User: The target is a DUF1493 family protein from Enterobacterales: MQNIEKEIIEFIDRDYNPRKYFLFGPKRPVTLDTRIRDDLKLVFEDNEELLQTYFHRWRVEPGNFEILDYFHPGYLGRKEPDPHKPLTIAMLVESAKAGRWLYE

The starting design is a 94-residue minibinder: GISEKLKKEVFEEAKKMVKEYLEDVYGKDYPKKYEEILLGIFELNLKEGLDYLEKRIDPDATEEEIRKKAYYMLRKAFLSAVDDFEEIVKELNQ

The predicted pose of the binder on its target:
Amino acid sequence: MQNIEKEIIEFIDRDYNPRKYFLFGPKRPVTLDTRIRDDLKLVFEDNEELLQTYFHRWRVEPGNFEILDYFHPGYLGRKEPDPHKPLTIAMLVESAKAGRWLYE
Amino acid sequence: GISEKLKKEVFEEAKKMVKEYLEDVYGKDYPKKYEEILLGIFELNLKEGLDYLEKRIDPDATEEEIRKKAYYMLRKAFLSAVDDFEEIVKELNQ
């Protein structure tokens, strides 16, 4: 039985879930409600790699997906959020099930 | 390994990043204590990150490839340090 949800959560938890104290301490929970930009706080390069791998591994047609709608490349440590669309793990899971990006 | 010249360069950049962040978020007259806290956390993260990187450098890697990886680690160490710092500041102001 294929479980795309479990596969995507494990992928993100393994490679893109930083520990609270950088290289030490507990990992934050990764769930369907996890917001990739806001909760994982990855540098832009990691968000790029995550999404490139995701589209390839789960064979998701990107359609109108634009990474800059979700992540700002110049953002580094700023306290005030830049404008961005929300991106959750649930959105990744549902698009993988459909075989194409579902959101605009 | 990572050259001592590159390590010095990266730690000097860390000091600049801290000052720029604090000026942007807290203003030019930000509390000096904030700089001490954020830079302290950042330098610890950076030391750990550079040690981690040194253990995993391809022996055939070029100096430019190593430099790119060191600056990538610098950015990751910074985001984590800011996260910890802001939690501390929040608790201090309660």

Where do they meet?

Model: The binder's three helices face a target loop carrying Phe22, Leu23 and Phe24, a stretch from Lys41 to the helical Glu45 and Asp46, and another loop spanning Leu76 to Lys79. All structures and binding outcomes here are computed, not measured.

User: Binder Glu87, on helix 3, grazes target Lys20. Does the Glu87Leu candidate lose affinity?

Model: Yes, predicted affinity falls, and no reliable pose emerges. An acid may suit that lysine better than a hydrophobic group does.

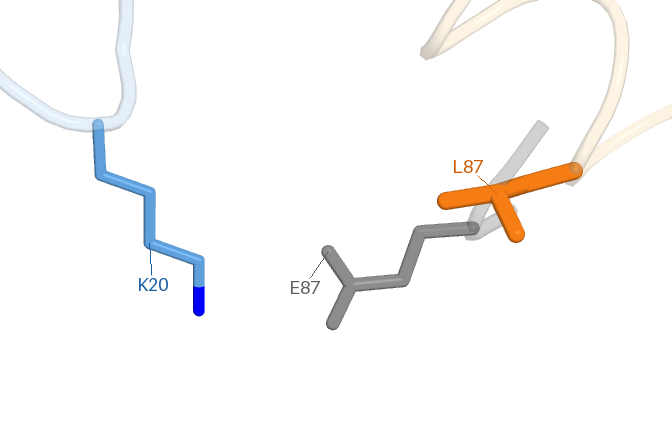
Glu87Leu beside target Lys20, with the old side chain gray, the new orange and target residues blue. Dashes in these pictures mark polar contacts in a single prediction; the text goes by what most predictions agree on, which may be fewer bonds.

User: Ala77, on binder helix 3, rests against target Phe22. What happens with Ala77Ile?

Model: Predicted binding deteriorates sharply, with no dependable pose. A branched side chain probably crowds the ring.

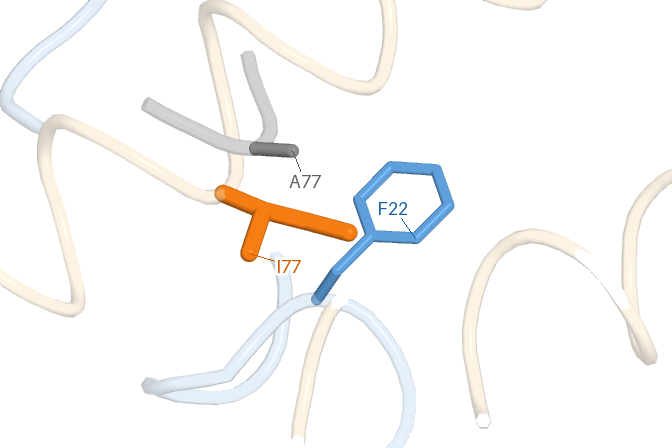
Ala77Ile beside target Phe22.

User: Binder Asn45, on helix 2, also touches target Phe22. Would Asn45Phe be stronger or weaker?

Model: Much stronger, the predictions suggest, and it becomes the incumbent. The new ring meets target Tyr21 and Phe22. Aromatic packing seems to outweigh a lost hydrogen bond from binder Ser80 to the target's Phe22 backbone.

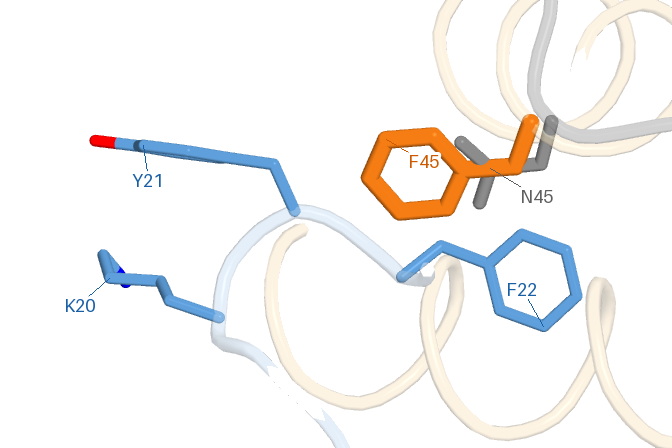
Asn45Phe with target Lys20, Tyr21 and Phe22.

User: Binder Asp24, on helix 1, forms a salt bridge with target Arg78, while Val82, on helix 3, skims target Gly77. How would Asp24Glu plus Val82Asn change the interaction?

Model: No real change is predicted, so the incumbent stays. The glutamate touches Arg78 without the bridge, and the asparagine finds no lasting partner. Both positions look peripheral.

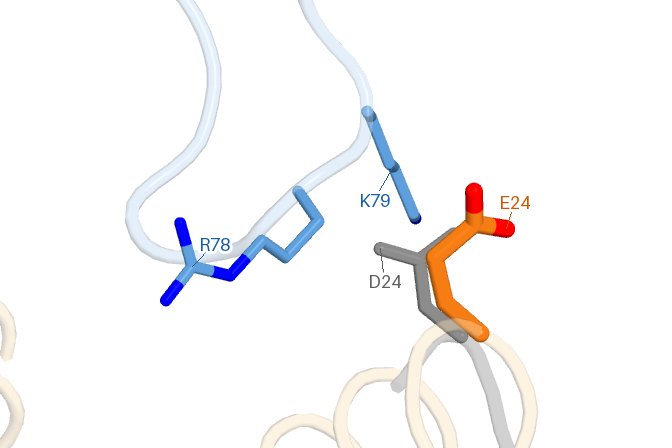
Asp24Glu with target Arg78 and Lys79.

User: Glu48, on binder helix 2, lies against target Phe24. True or false: Glu48Tyr strengthens binding.

Model: False; modelled binding is essentially unchanged. Tyrosine keeps that contact, apparently adding little, while binder Val25 loses target Lys79.

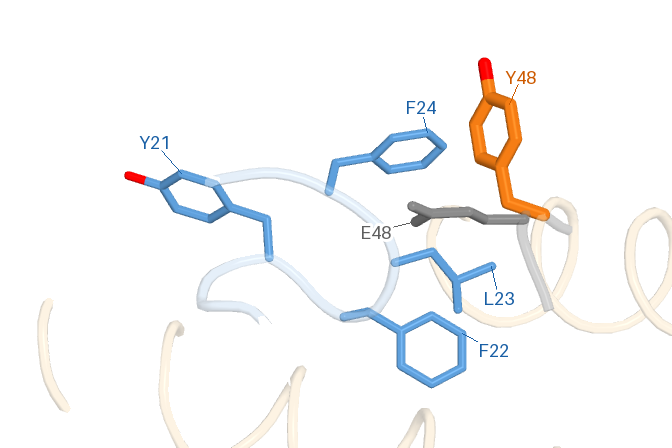
Glu48Tyr with target Tyr21 through Phe24.

User: Would Asp24Trp, replacing the binder's salt bridge partner for target Arg78, raise or lower binding?

Model: Neither, by prediction. Tryptophan makes no consistent contact, suggesting that the bridge is dispensable.

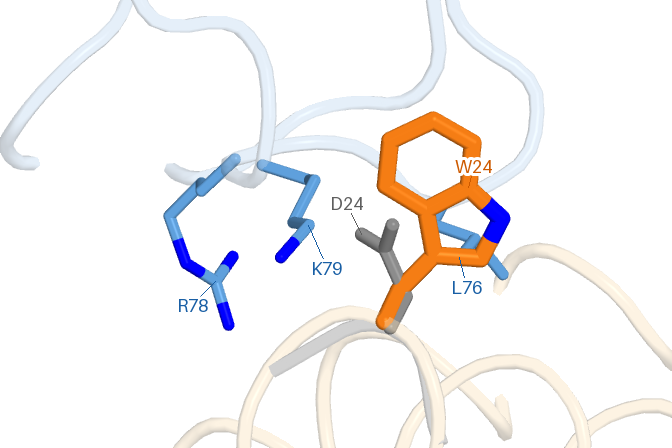
Asp24Trp with target Leu76, Arg78 and Lys79.

User: Binder Arg75, on helix 3, pairs with target Glu45 and touches target Leu76. Does Arg75Trp lose affinity?

Model: Yes, the predicted loss is large. The Leu76 contact survives and binder Asp24 picks up target Lys79, but the salt bridge goes. A bulky ring beside Glu45 may matter more than the missing charge.

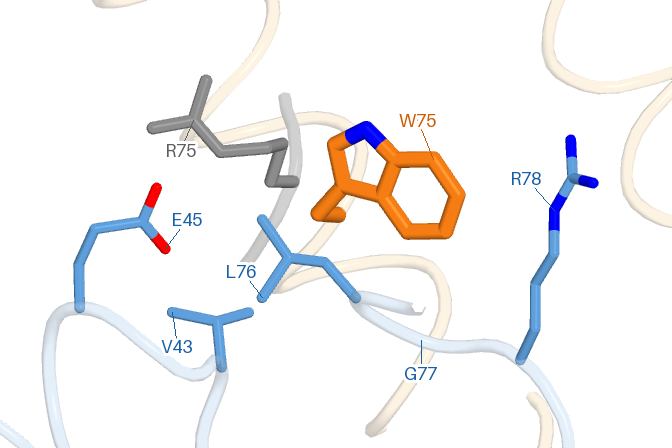
Arg75Trp with target residues including Glu45 and Leu76.

User: Tyr72, on binder helix 3, contacts target Val43 and hydrogen-bonds to target Asp46. What happens with Tyr72Arg?

Model: Binding is expected to stay level. Arginine forms salt bridges with target Asp46 and Glu49 and a hydrogen bond to the target's Glu45 backbone, plausibly an even trade for the ring's contacts.

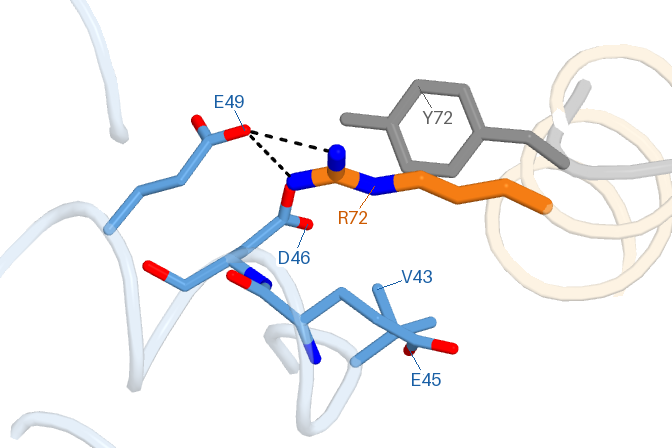
Tyr72Arg with target Val43, Glu45, Asp46 and Glu49.

User: Binder Tyr52, on helix 2, touches target Leu23, and Phe78, on helix 3, covers target Leu76 and Gly77. Is Tyr52Ile with Phe78Tyr a stronger or weaker candidate?

Model: Far weaker in the prediction, which cannot settle on a pose. Isoleucine may fall short of Leu23, though this pairing cannot separate the two changes.

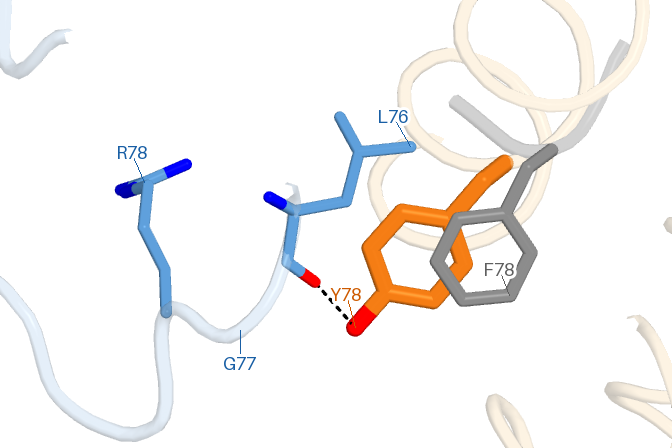
Phe78Tyr with target Leu76, Gly77 and Arg78.

User: Binder Ala77 and Ser80 both meet target Phe22 from helix 3. How would Ala77Glu with Ser80Lys change the interaction?

Model: It would be expected to weaken greatly, and placement becomes uncertain. Long, charged side chains probably fit poorly around the ring, though either change could be responsible.

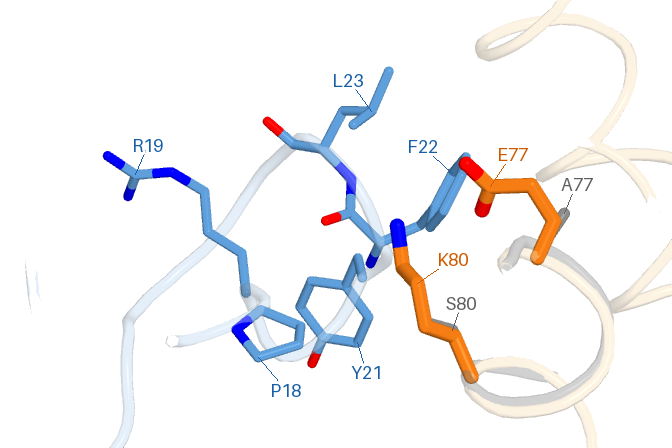
Ala77Glu and Ser80Lys laid onto the incumbent's pose, with target Phe22 and its neighbours.

User: Binder Phe78 sits against target Leu76 and Gly77. True or false: Phe78Leu strengthens binding.

Model: False; computed binding is about the same. Leucine touches target Tyr75 and Leu76, while binder Leu79 loses its own contact with Leu76. A smaller hydrophobic group seems sufficient here.

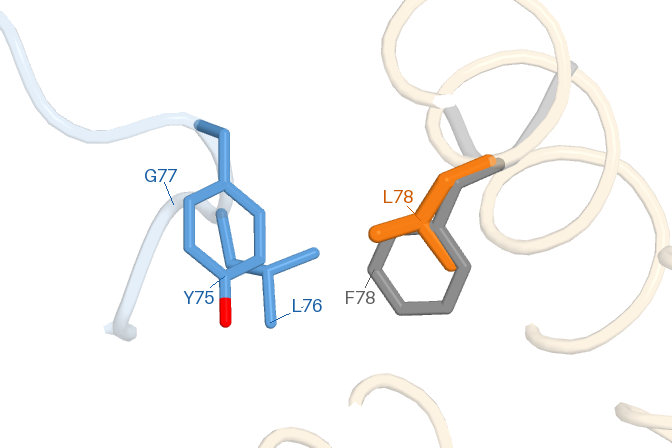
Phe78Leu with target Tyr75, Leu76 and Gly77.

User: Binder Arg75 pairs with target Glu45, and Asp84, also on helix 3, with target Lys20. Would Arg75Gln plus Asp84Arg raise or lower binding?

Model: Neither; predicted binding holds steady. Both bridges go, but glutamine retains target Leu76. The new arginine touches target Tyr21 and hydrogen-bonds to the Lys20 backbone, perhaps offsetting repulsion from target Lys20 and Arg28.

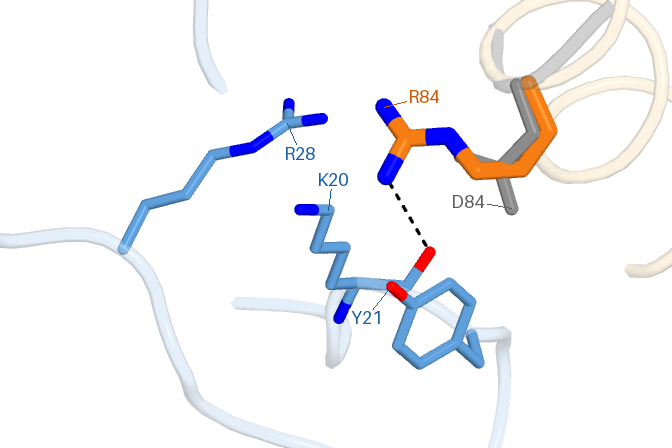
Asp84Arg with target Lys20, Tyr21 and Arg28.

User: Does Ala77Phe, replacing the binder's methyl group beside target Phe22, lose affinity?

Model: Yes, modelled affinity drops steeply, and no trustworthy pose remains. As with isoleucine, there appears to be too little room.

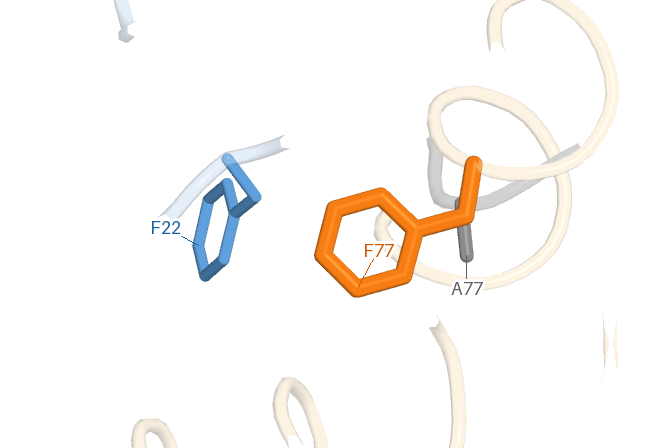
Ala77Phe beside target Phe22.

User: What happens with Glu48Lys, where the binder's glutamate touches target Phe24?

Model: Binding is predicted to deteriorate badly, and without a settled pose, contacts cannot explain why. Since tyrosine is tolerated, adding a positive charge may be the problem rather than losing the acid.

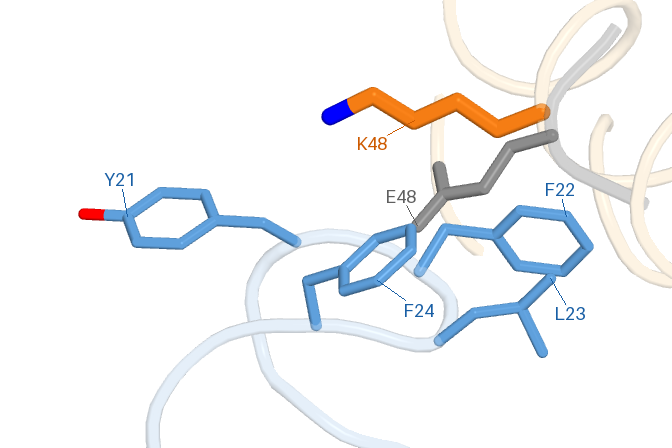
Glu48Lys with target Tyr21 through Phe24.

User: Binder Phe45 lies against target Tyr21 and Phe22. Would Phe45Tyr be a stronger or weaker candidate?

Model: Weaker, by prediction. Both ring contacts persist, though binder Val25 loses target Lys79. The added hydroxyl may sit awkwardly in this hydrophobic patch.

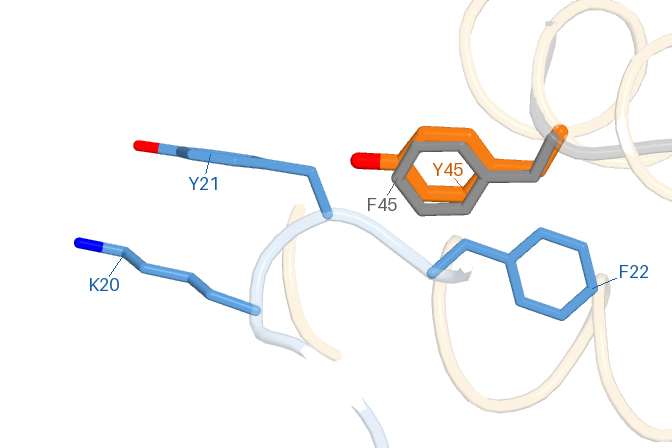
Phe45Tyr with target Lys20, Tyr21 and Phe22.

User: Binder Val82 only brushes target Gly77. How would Val82Leu change the interaction?

Model: It is not expected to change it. Leucine just reaches target Leu76, probably too lightly to matter, and binder Val25 again loses target Lys79.

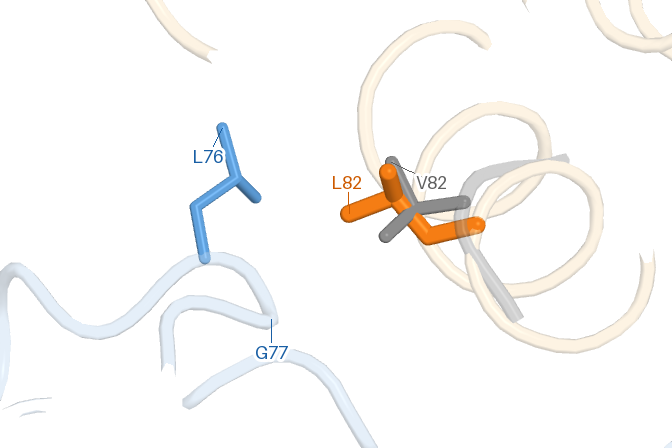
Val82Leu with target Leu76 and Gly77.

User: Met73, on binder helix 3, contacts target Phe22. True or false: Met73Gln strengthens binding.

Model: False; computed binding gets much weaker, and the pose is unresolved. A polar amide is probably a poor substitute for methionine's greasy side chain against the ring.

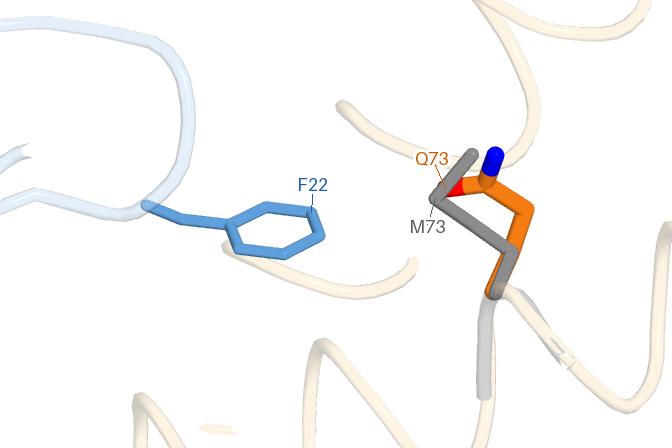
Met73Gln laid onto the incumbent's pose, beside target Phe22.

User: Binder Phe78 covers target Leu76 and Gly77, and binder Asp84 forms a salt bridge with target Lys20. Would Phe78Tyr plus Asp84Asn raise or lower binding?

Model: Raise it, the predictions suggest, making this the incumbent. Tyrosine still touches Leu76 and hydrogen-bonds to its backbone, while asparagine trades the bridge for a hydrogen bond to the Lys20 backbone. Binder Val25 loses target Lys79. The backbone bonds may explain the gain, but neither change can be credited alone.

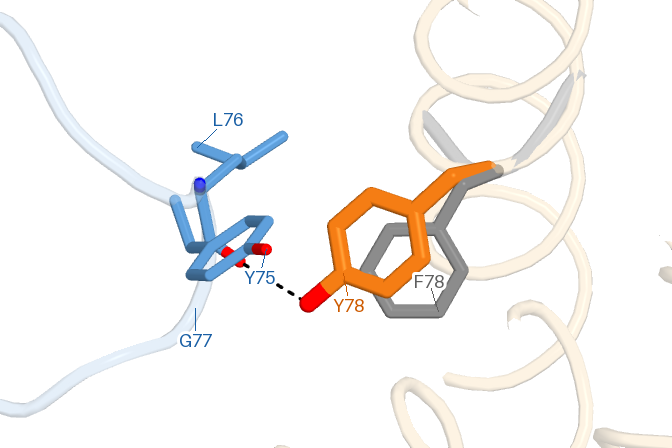
Phe78Tyr with target Tyr75, Leu76 and Gly77.

User: Binder Phe45 still meets target Tyr21 and Phe22. Does Phe45Leu lose affinity?

Model: Yes, a large loss is predicted. Leucine reaches only Phe22, although binder Ser80 regains its hydrogen bond to that residue's backbone. Spanning both target rings seems to matter more.

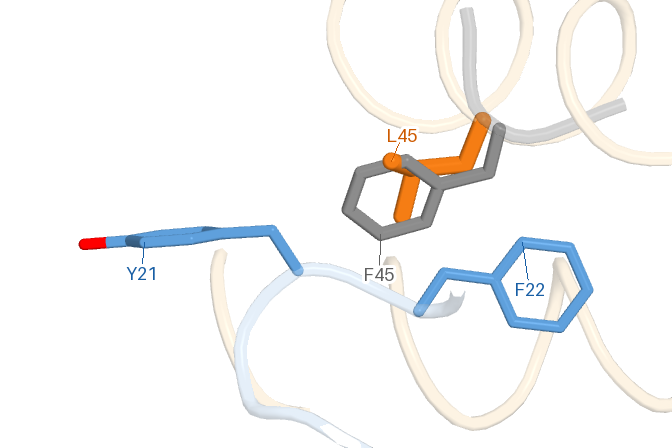
Phe45Leu with target Tyr21 and Phe22.

User: Which candidate ranks best overall?

Model: The one carrying Asn45Phe, Phe78Tyr and Asp84Asn, which has a confidently modelled interface and far better predicted binding than the start: GISEKLKKEVFEEAKKMVKEYLEDVYGKDYPKKYEEILLGIFELFLKEGLDYLEKRIDPDATEEEIRKKAYYMLRKAYLSAVDNFEEIVKELNQ

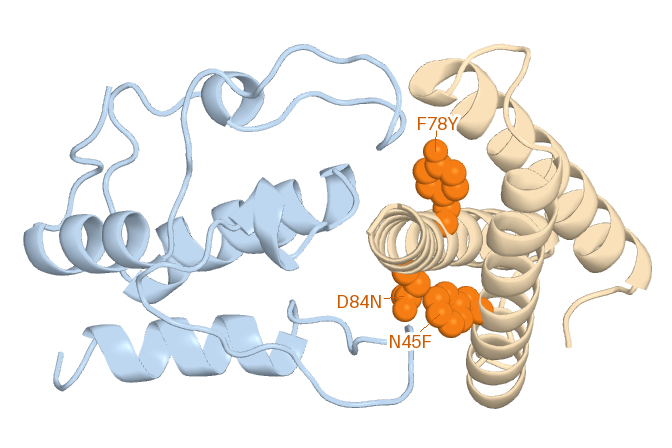
The final complex, with the target pale blue, the binder pale orange and the side chains that differ from the start as orange spheres.

User: What does this target want from a binder?

Model: Above all, the predictions favor a snug hydrophobic pocket for target Phe22, with binder Phe45 also reaching target Tyr21, Met73 alongside and a small Ala77 leaving room. They disfavor bulk at binder position 77, a polar amide at 73, and asparagine, leucine or tyrosine at 45. Nearby, they favor keeping binder Tyr52 and Ser80, though only paired changes support this, and avoiding lysine at 48.

Along helix 3, binder Leu79 contacts target Leu42, Val43 and Leu76, and binder Asp83 pairs with target Arg28 and Lys41. The predictions favor binder Tyr78 and Asn84 together, both hydrogen-bonding to the target backbone, and Glu87 beside target Lys20, while disfavoring tryptophan at binder position 75. Binder positions 24, 72 and 82 appear more forgiving.